Q: The target is the DNA starvation/stationary phase protection protein from Gracilibacteria bacterium: MMNEETKNLSTSALNHLLAAFTVTAQNARFCHWNVVGPVFEDNHEMFEDLYTFLAESIDEIAERVRALQEFPMSKLADYLTETSLQEYSLPMTAPQMQGAVLKDLEHISDEMHTFIKNTEDDHVTQDLIIGLKKEIEKKAWMFRAMLGK

The starting antibody Fv, numbered sequentially along its heavy (H:) and light (L:) chains, is: VH: DVQLQESGPSLVKPSQTLSLTCSVTGDSININTWSWIRKFPGNRLEYMGYVSNDGSLNYNPSLKSRISITRDTSKNQYYLDLNSVTTEDTATYYCANLQYGYWGQGTLVTVSA VL: DIVLTQSPATLSVTPGNSVSLSCRASQSVSRKFHWYQQKSHESPRLLIKYAYIQHSGIPSRFSGSGSGTDFTLSINSVETEDFGMYFCQQGFGGSVTFGGGTKLEIK

A model of the two together, with the target as the first chain:
Amino acid sequence: MMNEETKNLSTSALNHLLAAFTVTAQNARFCHWNVVGPVFEDNHEMFEDLYTFLAESIDEIAERVRALQEFPMSKLADYLTETSLQEYSLPMTAPQMQGAVLKDLEHISDEMHTFIKNTEDDHVTQDLIIGLKKEIEKKAWMFRAMLGK
Amino acid sequence: DVQLQESGPSLVKPSQTLSLTCSVTGDSININTWSWIRKFPGNRLEYMGYVSNDGSLNYNPSLKSRISITRDTSKNQYYLDLNSVTTEDTATYYCANLQYGYWGQGTLVTVSA
Amino acid sequence: DIVLTQSPATLSVTPGNSVSLSCRASQSVSRKFHWYQQKSHESPRLLIKYAYIQHSGIPSRFSGSGSGTDFTLSINSVETEDFGMYFCQQGFGGSVTFGGGTKLEIK
């Protein structure tokens, strides 16, 4: 069994990611529902692919917290309090939606750098976070490419 | 890259209104939350207020009777009005996005007769 | 109002040594707590967000710890470019306040 300090660092990192991924997933749904314009179908699919990936990732994160014998943060209000990410509001153009999602993914990826360091004594949690960071960066690249960057 | 730039007068007379503009490039002001902060002589920082993505406002209670924050999304600018200024309002004024750590260069405003 | 008390007010250090800066909140702010650096004639620079999360581009020698009311910024092996003012900031419950600052100066 891991010591209490290591478990607390892992649980803290996982709960922060749980909050960030949940808010991002809902923002991706917001974009999926509201996007318009000449590349509608590509945007519509990309936002759906994102929130589908995040939904799967949310489950993995929460179940890892349970495997550590802790309880995952589970209330929407608590997620909004925990994360710095903001819910989107209309009006937004398709490029603004792509740009906002990209900035949020980059923000999450930067925070995961600290979480990877802080979980160095919990290899299983660290490996999970490394794998998620890889996928987040791949999603960020795809949105960056859509913006011509 | 996101850039914020303050503009406005550097000298304001007591009892007048201090009016500043923040011009934002690289991001849209109807997305995220945009703040005004000031630094007094002697290095004390004071949060003044913000406007959020949906136009909602938050003001420091100590300034609520004198402060107004507005925006013009077509120009990608947001504004500070501080009424009835005194010499104690002499400070460097910053616009900022605190979530992402973006700050303008700051503009010194001196309140003097 | 949530008051942030920074200590010490001034900290003199020889480059290469390590230091810790303290900030105490008058009530719990959980981890809605951030550290900034401000050098003369520059804008504030975000260092650490949410008590311990390093902001993008910040050197690894800067780290943060604490939760609730007691927070620490640590600088391992201070470099000459690190001298200046350091401020803590809380954002709990829609409130935004800053500490009075700690001046880090060469010994």
């Amino acid at each position: 069994m891991m010591n209490e300090e290591t478990k607390n660092l892992s649980t803290s990192a996982l709960n922060h990611l749980l909050a960030a991924f949940t808010v991002t997933a809902q923002n991706a749904r917001f974009c999926h529902w509201n996007v318009v314009g000449p590349v509608f179908e590509d945007n519509h699919e990309m936002f759906e692919d994102l929130y589908t990936f995040l939904a799967e990732s949310i489950d993995e994160i929460a179940e890892r917290v349970r495997a550590l014998q802790e309880f995952p943060m589970s209330k929407l209000a608590d997620y909004l309090t925990e994360t710095s990410l903001q819910e989107y509001s209309l009006p937004m153009t398709a490029p603004q939606m792509q740009g906002a999602v990209l900035k949020d993914l980059e923000h999450i990826s930067d925070e995961m750098h600290t979480f990877i360091k802080n979980t160095e004594d919990d290899h299983v949690t660290q490996d999970l976070i490394i794998g998620l960071k890889k996928e987040i960066e791949k999603k960020a690249w795809m949105f960056r490419a859509m913006l011509g960057k | 890259d996101v850039q914020l730039q303050e503009s406005g007068p550097s000298l304001v007379k007591p009892s007048q209104t201090l009016s500043l503009t923040c011009s934002v490039t690289g991001d849209s002001i109807n997305i995220n939350t945009w703040s005004w902060i000031r630094k007094f002589p002697g290095n004390r920082l004071e949060y003044m207020g913000y406007v959020s993505n949906d136009g909602s406002l938050n003001y420091n209670p100590s300034l609520k009777s004198r402060i107004s924050i507005t925006r013009d999304t077509s120009k990608n600018q947001y504004y500070l009005d501080l009424n009835s200024v005194t010499t104690e309002d002499t400070a460097t004024y910053y616009c900022a996005n605190l979530q992402y750590g973006y700050w303008g260069q700051g503009t010194l405003v001196t309140v003097s007769a | 109002d949530i008051v942030l008390t920074q200590s010490p007010a001034t900290l003199s250090v020889t480059p290469g040594n390590s230091v810790s800066l303290s900030c105490r909140a008058s009530q719990s702010v959980s981890r809605k707590f951030h550290w900034y650096q401000q050098k003369s004639h520059e804008s504030p620079r975000l260092l650490i967000k949410y008590a311990y999360i390093q902001h993008s581009g910040i050197p690894s020698r800067f780290s943060g710890s604490g939760s609730g009311t007691d927070f620490t910024l640590s600088i391992n092996s201070v470099e000459t470019e690190d001298f200046g003012m350091y401020f803590c900031q809380q954002g709990f419950g829609g409130s935004v306040t800053f500490g009075g600052g700690t001046k880090l100066e060469i010994k």

A: All structures and binding outcomes here are computed predictions, with nothing measured in a lab.

Q: Are H:Ser28 to Gly, H:Ile31 to Leu and L:Tyr52 to Ser together good or bad for binding?

A: Bad, the prediction says. In CDR-H1, Gly28 loses serine's hydrogen bond to target Gln96, while Leu31 keeps the Met92 contact and adds Gln96. In CDR-L2, Ser52 gives up tyrosine's bond to Ser12 and its contact with Phe115. These losses probably outweigh a new salt bridge from H:Asp27 to Lys103.

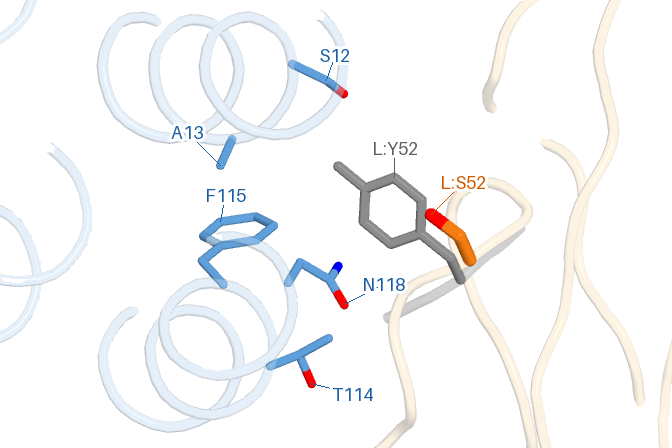
L:Tyr52 to Ser near Ser12 and Phe115, with the old side chain gray, the new one orange and target residues blue. Each close-up shows one of several predicted models, with close polar atoms joined by dashes; the description keeps to bonds found in a majority of the models.

Q: Hypothetically, would H:Gln99 to Arg make binding worse or better?

A: Better, as modelled, and this becomes the best design so far. The CDR-H3 residue keeps its hydrogen bond to the target's Ser84 backbone but now lies against Gln86 instead of Ser84. H:Ile31 also gains contact with Ala100. Arginine's length and positive charge may suit this stretch of an acidic target.

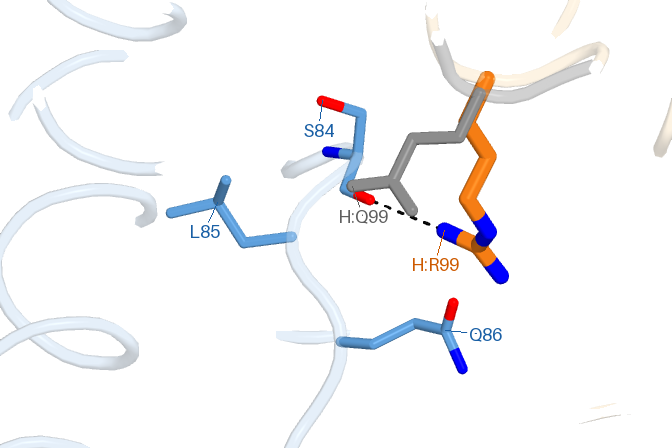
H:Gln99 to Arg beside target Ser84, Leu85 and Gln86.

Q: Which ranks higher, the best design so far or a variant with H:Arg99 to Gln and L:Arg31 to Tyr?

A: The existing design, by a wide predicted margin. The variant cannot be placed reliably on the target. It undoes the previous gain and removes the CDR-L1 arginine that bonded to Ser12. The starting design bound in the model with Gln99, so Tyr31 probably adds to the damage.

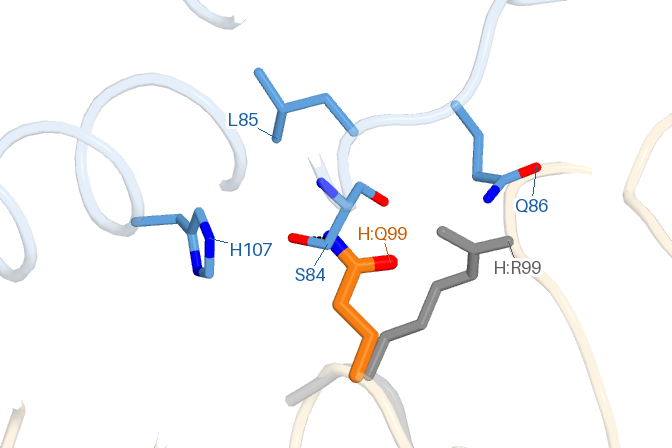
H:Arg99 to Gln near target Ser84, Gln86 and His107.

Q: Good or bad: H:Tyr100 to Lys, L:Ile53 to Leu and L:Ser56 to Thr?

A: Very bad, by prediction, with no dependable binding position. Tyr100 in CDR-H3 touched target Lys103 and His107 and bonded to Asp104. In CDR-L2, Ile53 rested on His16, Glu111 and Phe115, and Ser56 bonded to Asp110. This variant cannot show which disturbance matters most.

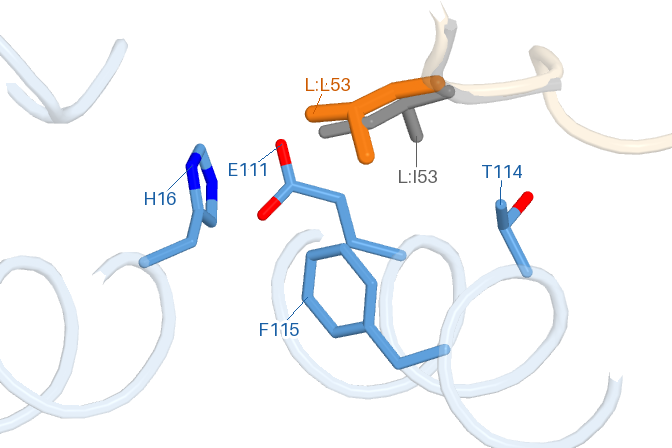
L:Ile53 to Leu, laid onto the earlier design's pose, near target His16 and Phe115.

Q: Would H:Ser52 to Ile, H:Asn53 to Lys and L:Tyr50 to Glu make binding worse or better?

A: Far worse, as computed, leaving the binding arrangement uncertain. In CDR-H2, Ser52 bonded to target Gln86 and Asn53 to the Glu87 backbone, while Tyr50 in CDR-L2 leaned on Ser84. Isoleucine cannot make serine's side-chain bond and lysine is much longer than asparagine, so the fit to this loop may be lost.

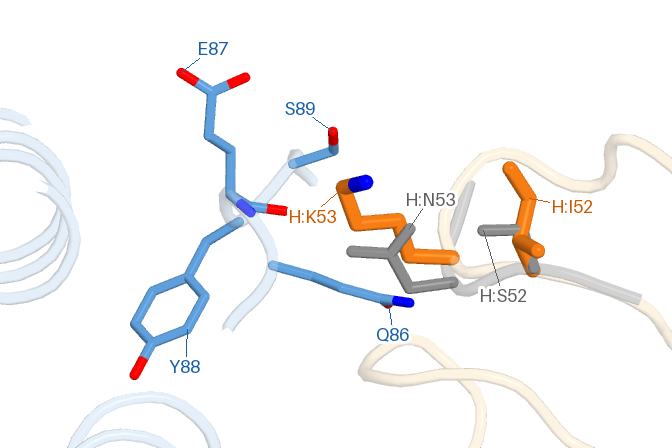
H:Asn53 to Lys and H:Ser52 to Ile beside target Gln86 to Ser89.

Q: How does L:Ile53 to Leu alone rank against the best design so far?

A: The existing design is predicted to bind more strongly. Leucine keeps target Glu111 and Phe115 but trades His16 for Thr114. Nearby, hydrogen bonds from L:Gln54 to Thr114 and L:Ser56 to Asp110 disappear. The two side chains are the same size, so isoleucine's branching seems to seat the loop better.

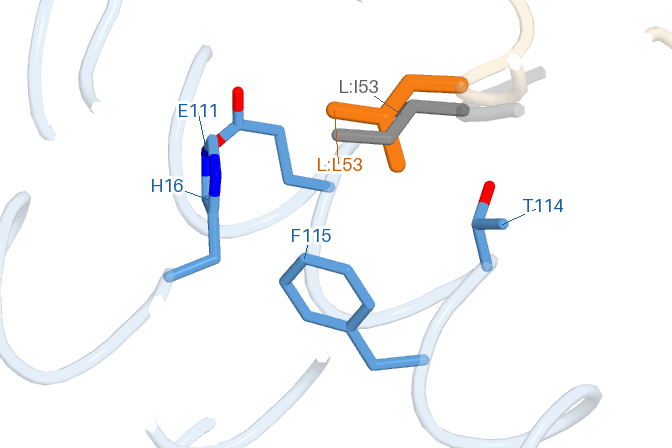
L:Ile53 to Leu among target His16, Glu111, Thr114 and Phe115.

Q: Are H:Arg99 to Lys and L:Tyr52 to His good or bad for binding?

A: Very bad, the model suggests, and it finds no convincing complex. Arg99 engaged target Ser84 and Gln86, while Tyr52 bonded to Ser12 and touched Thr114 and Phe115. Lysine keeps the charge without arginine's broad hydrogen-bonding tip, and histidine offers a smaller ring. Either could be responsible.

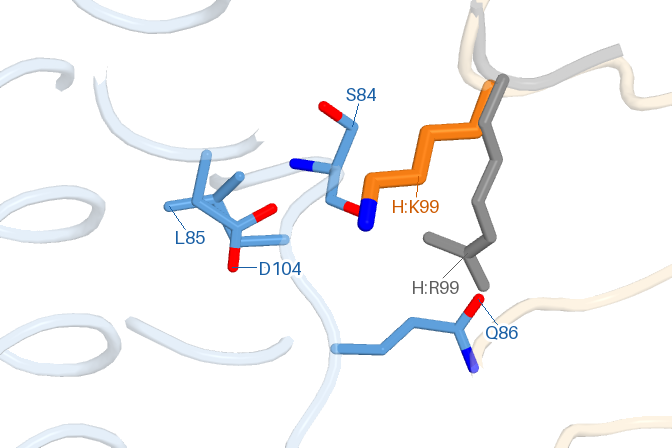
H:Arg99 to Lys near target Ser84, Gln86 and Asp104.

Q: Would L:Ser56 to Asp make binding worse or better?

A: Much worse, by prediction. Serine's hydrogen bonds to target Asp110 give way to one negative charge pressed near another. Repulsion is the likely cause, and the backbone bond from L:Gln54 to Thr114 goes too.

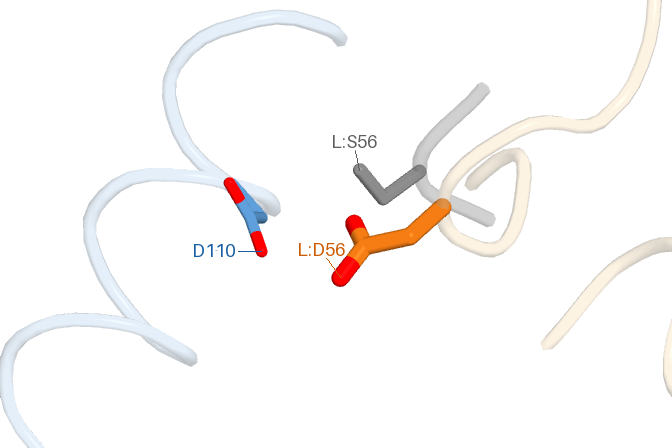
L:Ser56 to Asp beside target Asp110.

Q: Which ranks higher, the best design so far or one with H:Ser28 to Thr, H:Asn30 to Arg and H:Tyr100 to Ser?

A: The existing design is expected to bind far more strongly, and the variant has no trustworthy placement. Ser28 touched target Gln96, and Asn30, also in CDR-H1, bonded to Gln96 and the Pro91 backbone. Serine at 100 removes the ring that lay against His107. Both loops change, so the cause stays open.

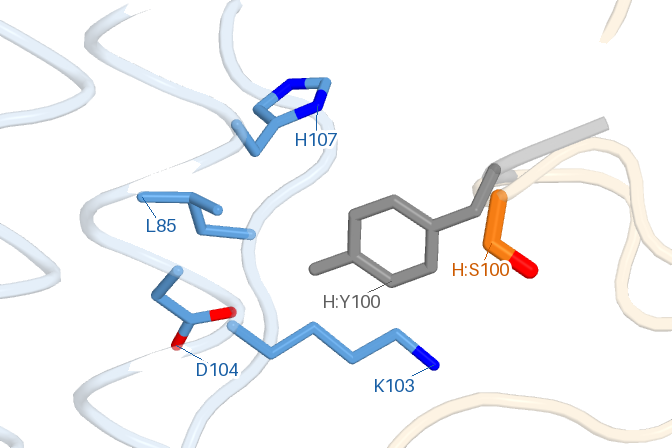
H:Tyr100 to Ser near target Lys103, Asp104 and His107.

Q: Good or bad: H:Ser28 to Arg with H:Tyr100 to Phe?

A: Very bad, as modelled, with no reliable docking. Phenylalanine keeps a ring but lacks the hydroxyl that could bond to target Asp104, while arginine brings a long, charged side chain to the Gln96 contact. Their effects cannot be separated, so this does not establish a need for the hydroxyl.

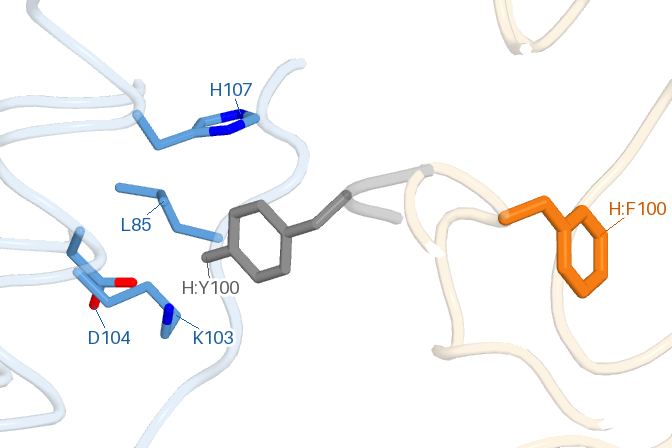
H:Tyr100 to Phe, laid onto the earlier design's pose, near target Asp104 and His107.

Q: Would H:Tyr100 to Arg alone make binding worse or better?

A: Worse, the prediction says. Arginine forms a salt bridge with target Asp104 and still touches His107, but no longer Lys103. Other contacts shift: L:Lys49 gains a salt bridge to Glu111, while L:Lys32 loses its bond to Thr81. Charge pairing apparently does not make up for a broad ring here.

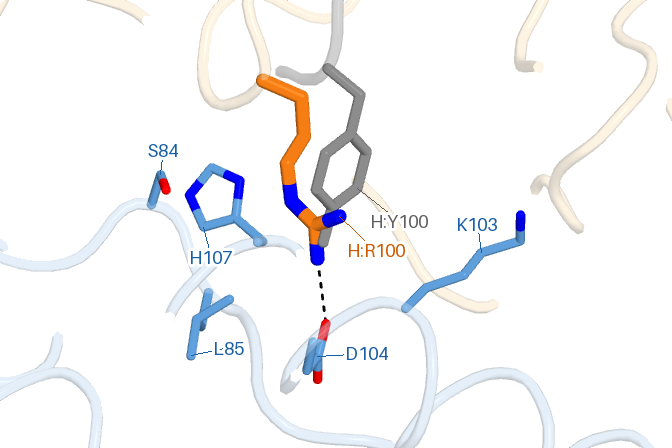
H:Tyr100 to Arg near target Lys103, Asp104 and His107.

Q: How does H:Asn53 to Asp rank against the best design so far?

A: Far below it in predicted binding. Aspartate bonds to target Gln86 and Ser89, but the bond to the Glu87 backbone is lost, as is the backbone bond from H:Thr33 to Gln86. Asparagine can donate a hydrogen bond where aspartate cannot, and a negative charge near Glu87 may also hurt.

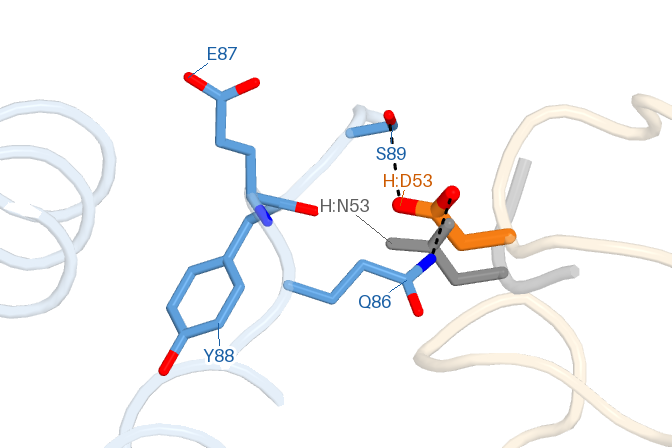
H:Asn53 to Asp beside target Gln86, Glu87 and Ser89.

Q: Are H:Ser28 to Phe and H:Tyr100 to Trp good or bad for binding?

A: Good, as computed, and both carry forward. Phe28 rests against target Gln96, as serine did. Trp100 keeps His107 but gives up the Lys103 contact and the Asp104 bond, so that bond is dispensable here. Larger rings may cover the surface better, though neither substitution can be credited alone.

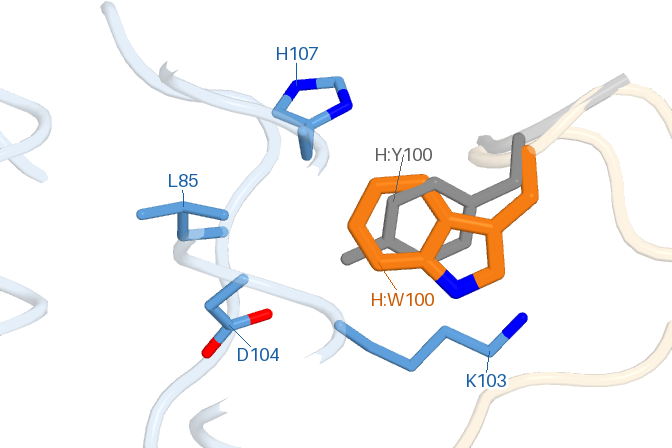
H:Tyr100 to Trp near target Lys103, Asp104 and His107.

Q: Would L:Arg31 to His, L:Tyr50 to Ser and L:Gly91 to Asp make binding worse or better?

A: Better, by prediction, making this the best design so far. Arg31 only grazed target Ser12, and His31 only grazes Glu82. Ser50 gives up tyrosine's contact with Ser84 and just brushes His16. Position 91, in CDR-L3, has no lasting target contact either way. These contacts do not explain the gain.

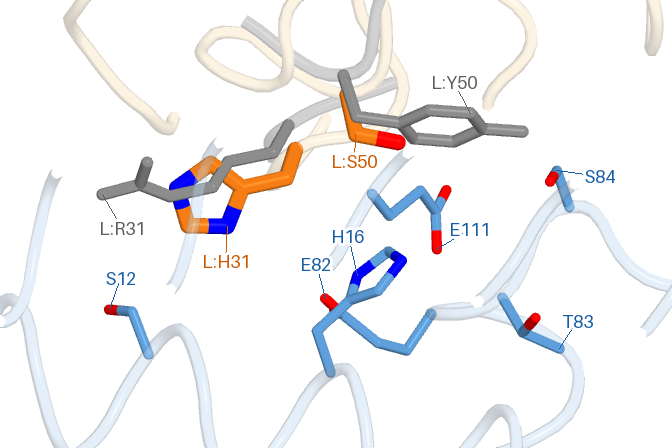
L:Tyr50 to Ser and L:Arg31 to His near target Ser12, His16, Glu82 and Ser84.

Q: Which ranks higher, the best design so far or one with H:Phe28 to Leu and L:Ile53 to Ala?

A: The existing design, by a large computed margin, and the variant finds no clear position. Leucine removes the ring at target Gln96, and alanine is probably too short to span His16, Glu111 and Phe115. The earlier sensitivity of Ile53 makes it a suspect, but both may contribute.

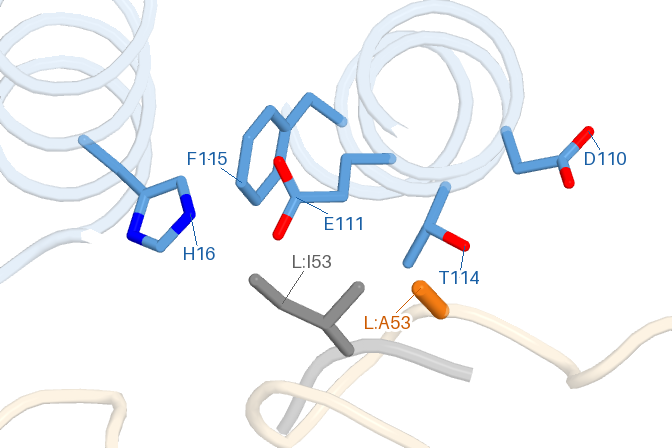
L:Ile53 to Ala near target His16, Glu111 and Phe115.

Q: Good or bad: L:Tyr52 to Arg?

A: Bad, as modelled. Tyrosine lay against target Phe115, whereas arginine only skims Leu9 and Thr114. L:Ile53 also loses His16, and L:Gln54 its bond to Thr114. The ring probably helps hold CDR-L2 against the helices.

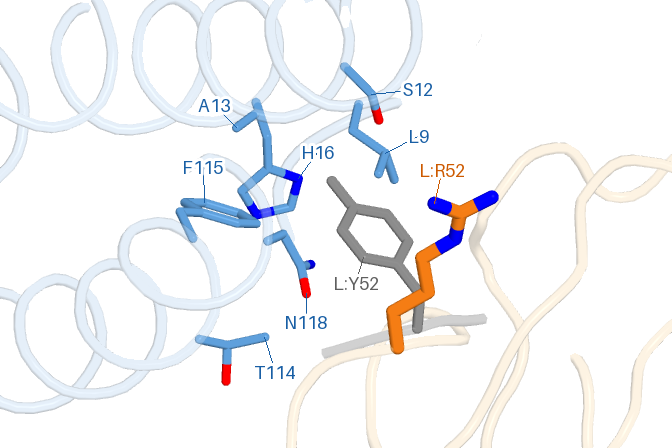
L:Tyr52 to Arg near target Leu9, Thr114 and Phe115.

Q: Would H:Asp54 to Asn, L:Tyr52 to Ser and L:Ser56 to Thr make binding worse or better?

A: Much worse, by prediction. Position 54 in CDR-H2 hardly reaches target Ser89 either way. Thr56 gains a hydrogen bond to Asp110, which serine by now only grazed, but Ser52 loses Phe115. That loss is a plausible cause, since every variant replacing L:Tyr52 fares worse, though this one does not isolate it.

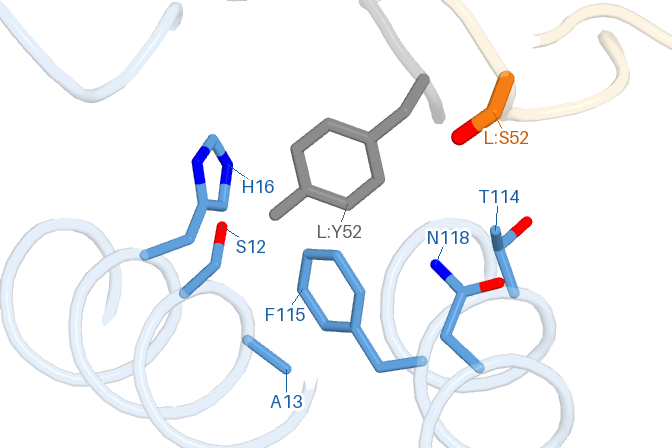
L:Tyr52 to Ser near target Thr114, Phe115 and Asn118.

Q: Which design comes out best overall?

A: The one carrying H:Ser28 to Phe, H:Gln99 to Arg, H:Tyr100 to Trp, L:Arg31 to His, L:Tyr50 to Ser and L:Gly91 to Asp. It is predicted to bind far better than the start, with a confidently modelled interface.

Its sequence is: VH: DVQLQESGPSLVKPSQTLSLTCSVTGDFININTWSWIRKFPGNRLEYMGYVSNDGSLNYNPSLKSRISITRDTSKNQYYLDLNSVTTEDTATYYCANLRWGYWGQGTLVTVSA VL: DIVLTQSPATLSVTPGNSVSLSCRASQSVSHKFHWYQQKSHESPRLLIKSAYIQHSGIPSRFSGSGSGTDFTLSINSVETEDFGMYFCQQDFGGSVTFGGGTKLEIK

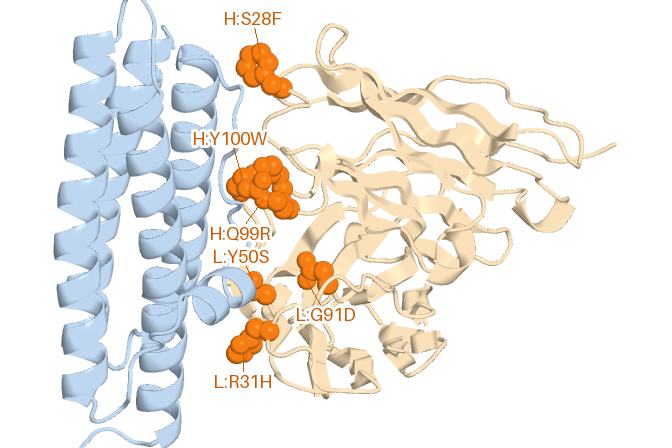
The whole final complex, with the target pale blue, the binder pale orange and side chains that differ from the start as orange spheres.

Q: What does this target want from a binder?

A: Along the target's loop from Thr81 to Met92, the predictions favor well-placed hydrogen bonds, many to its backbone. L:Lys32 holds Thr81 and Thr83, H:Thr33 holds Gln86, H:Asn53 holds Glu87 and H:Asn30 holds Pro91. H:Arg99 bonds to Ser84 and Gln86, and in the final model also forms a salt bridge with Asp104.

On the helices, they favor rings and closely fitting hydrophobic side chains: L:Tyr52 against Phe115, and L:Ile53 across His16, Glu111 and Phe115, beside the backbone bond from L:Gln54 to Thr114. H:Trp100 on His107 and H:Phe28 on Gln96 are favored as a pair.

They disfavor aspartate at L:56 near Asp110 or at H:53 near Glu87, arginine in place of the rings at H:100 and L:52, and even leucine for L:Ile53. A new salt bridge or hydrogen bond is no guarantee of better predicted binding when it comes at the cost of the surrounding fit.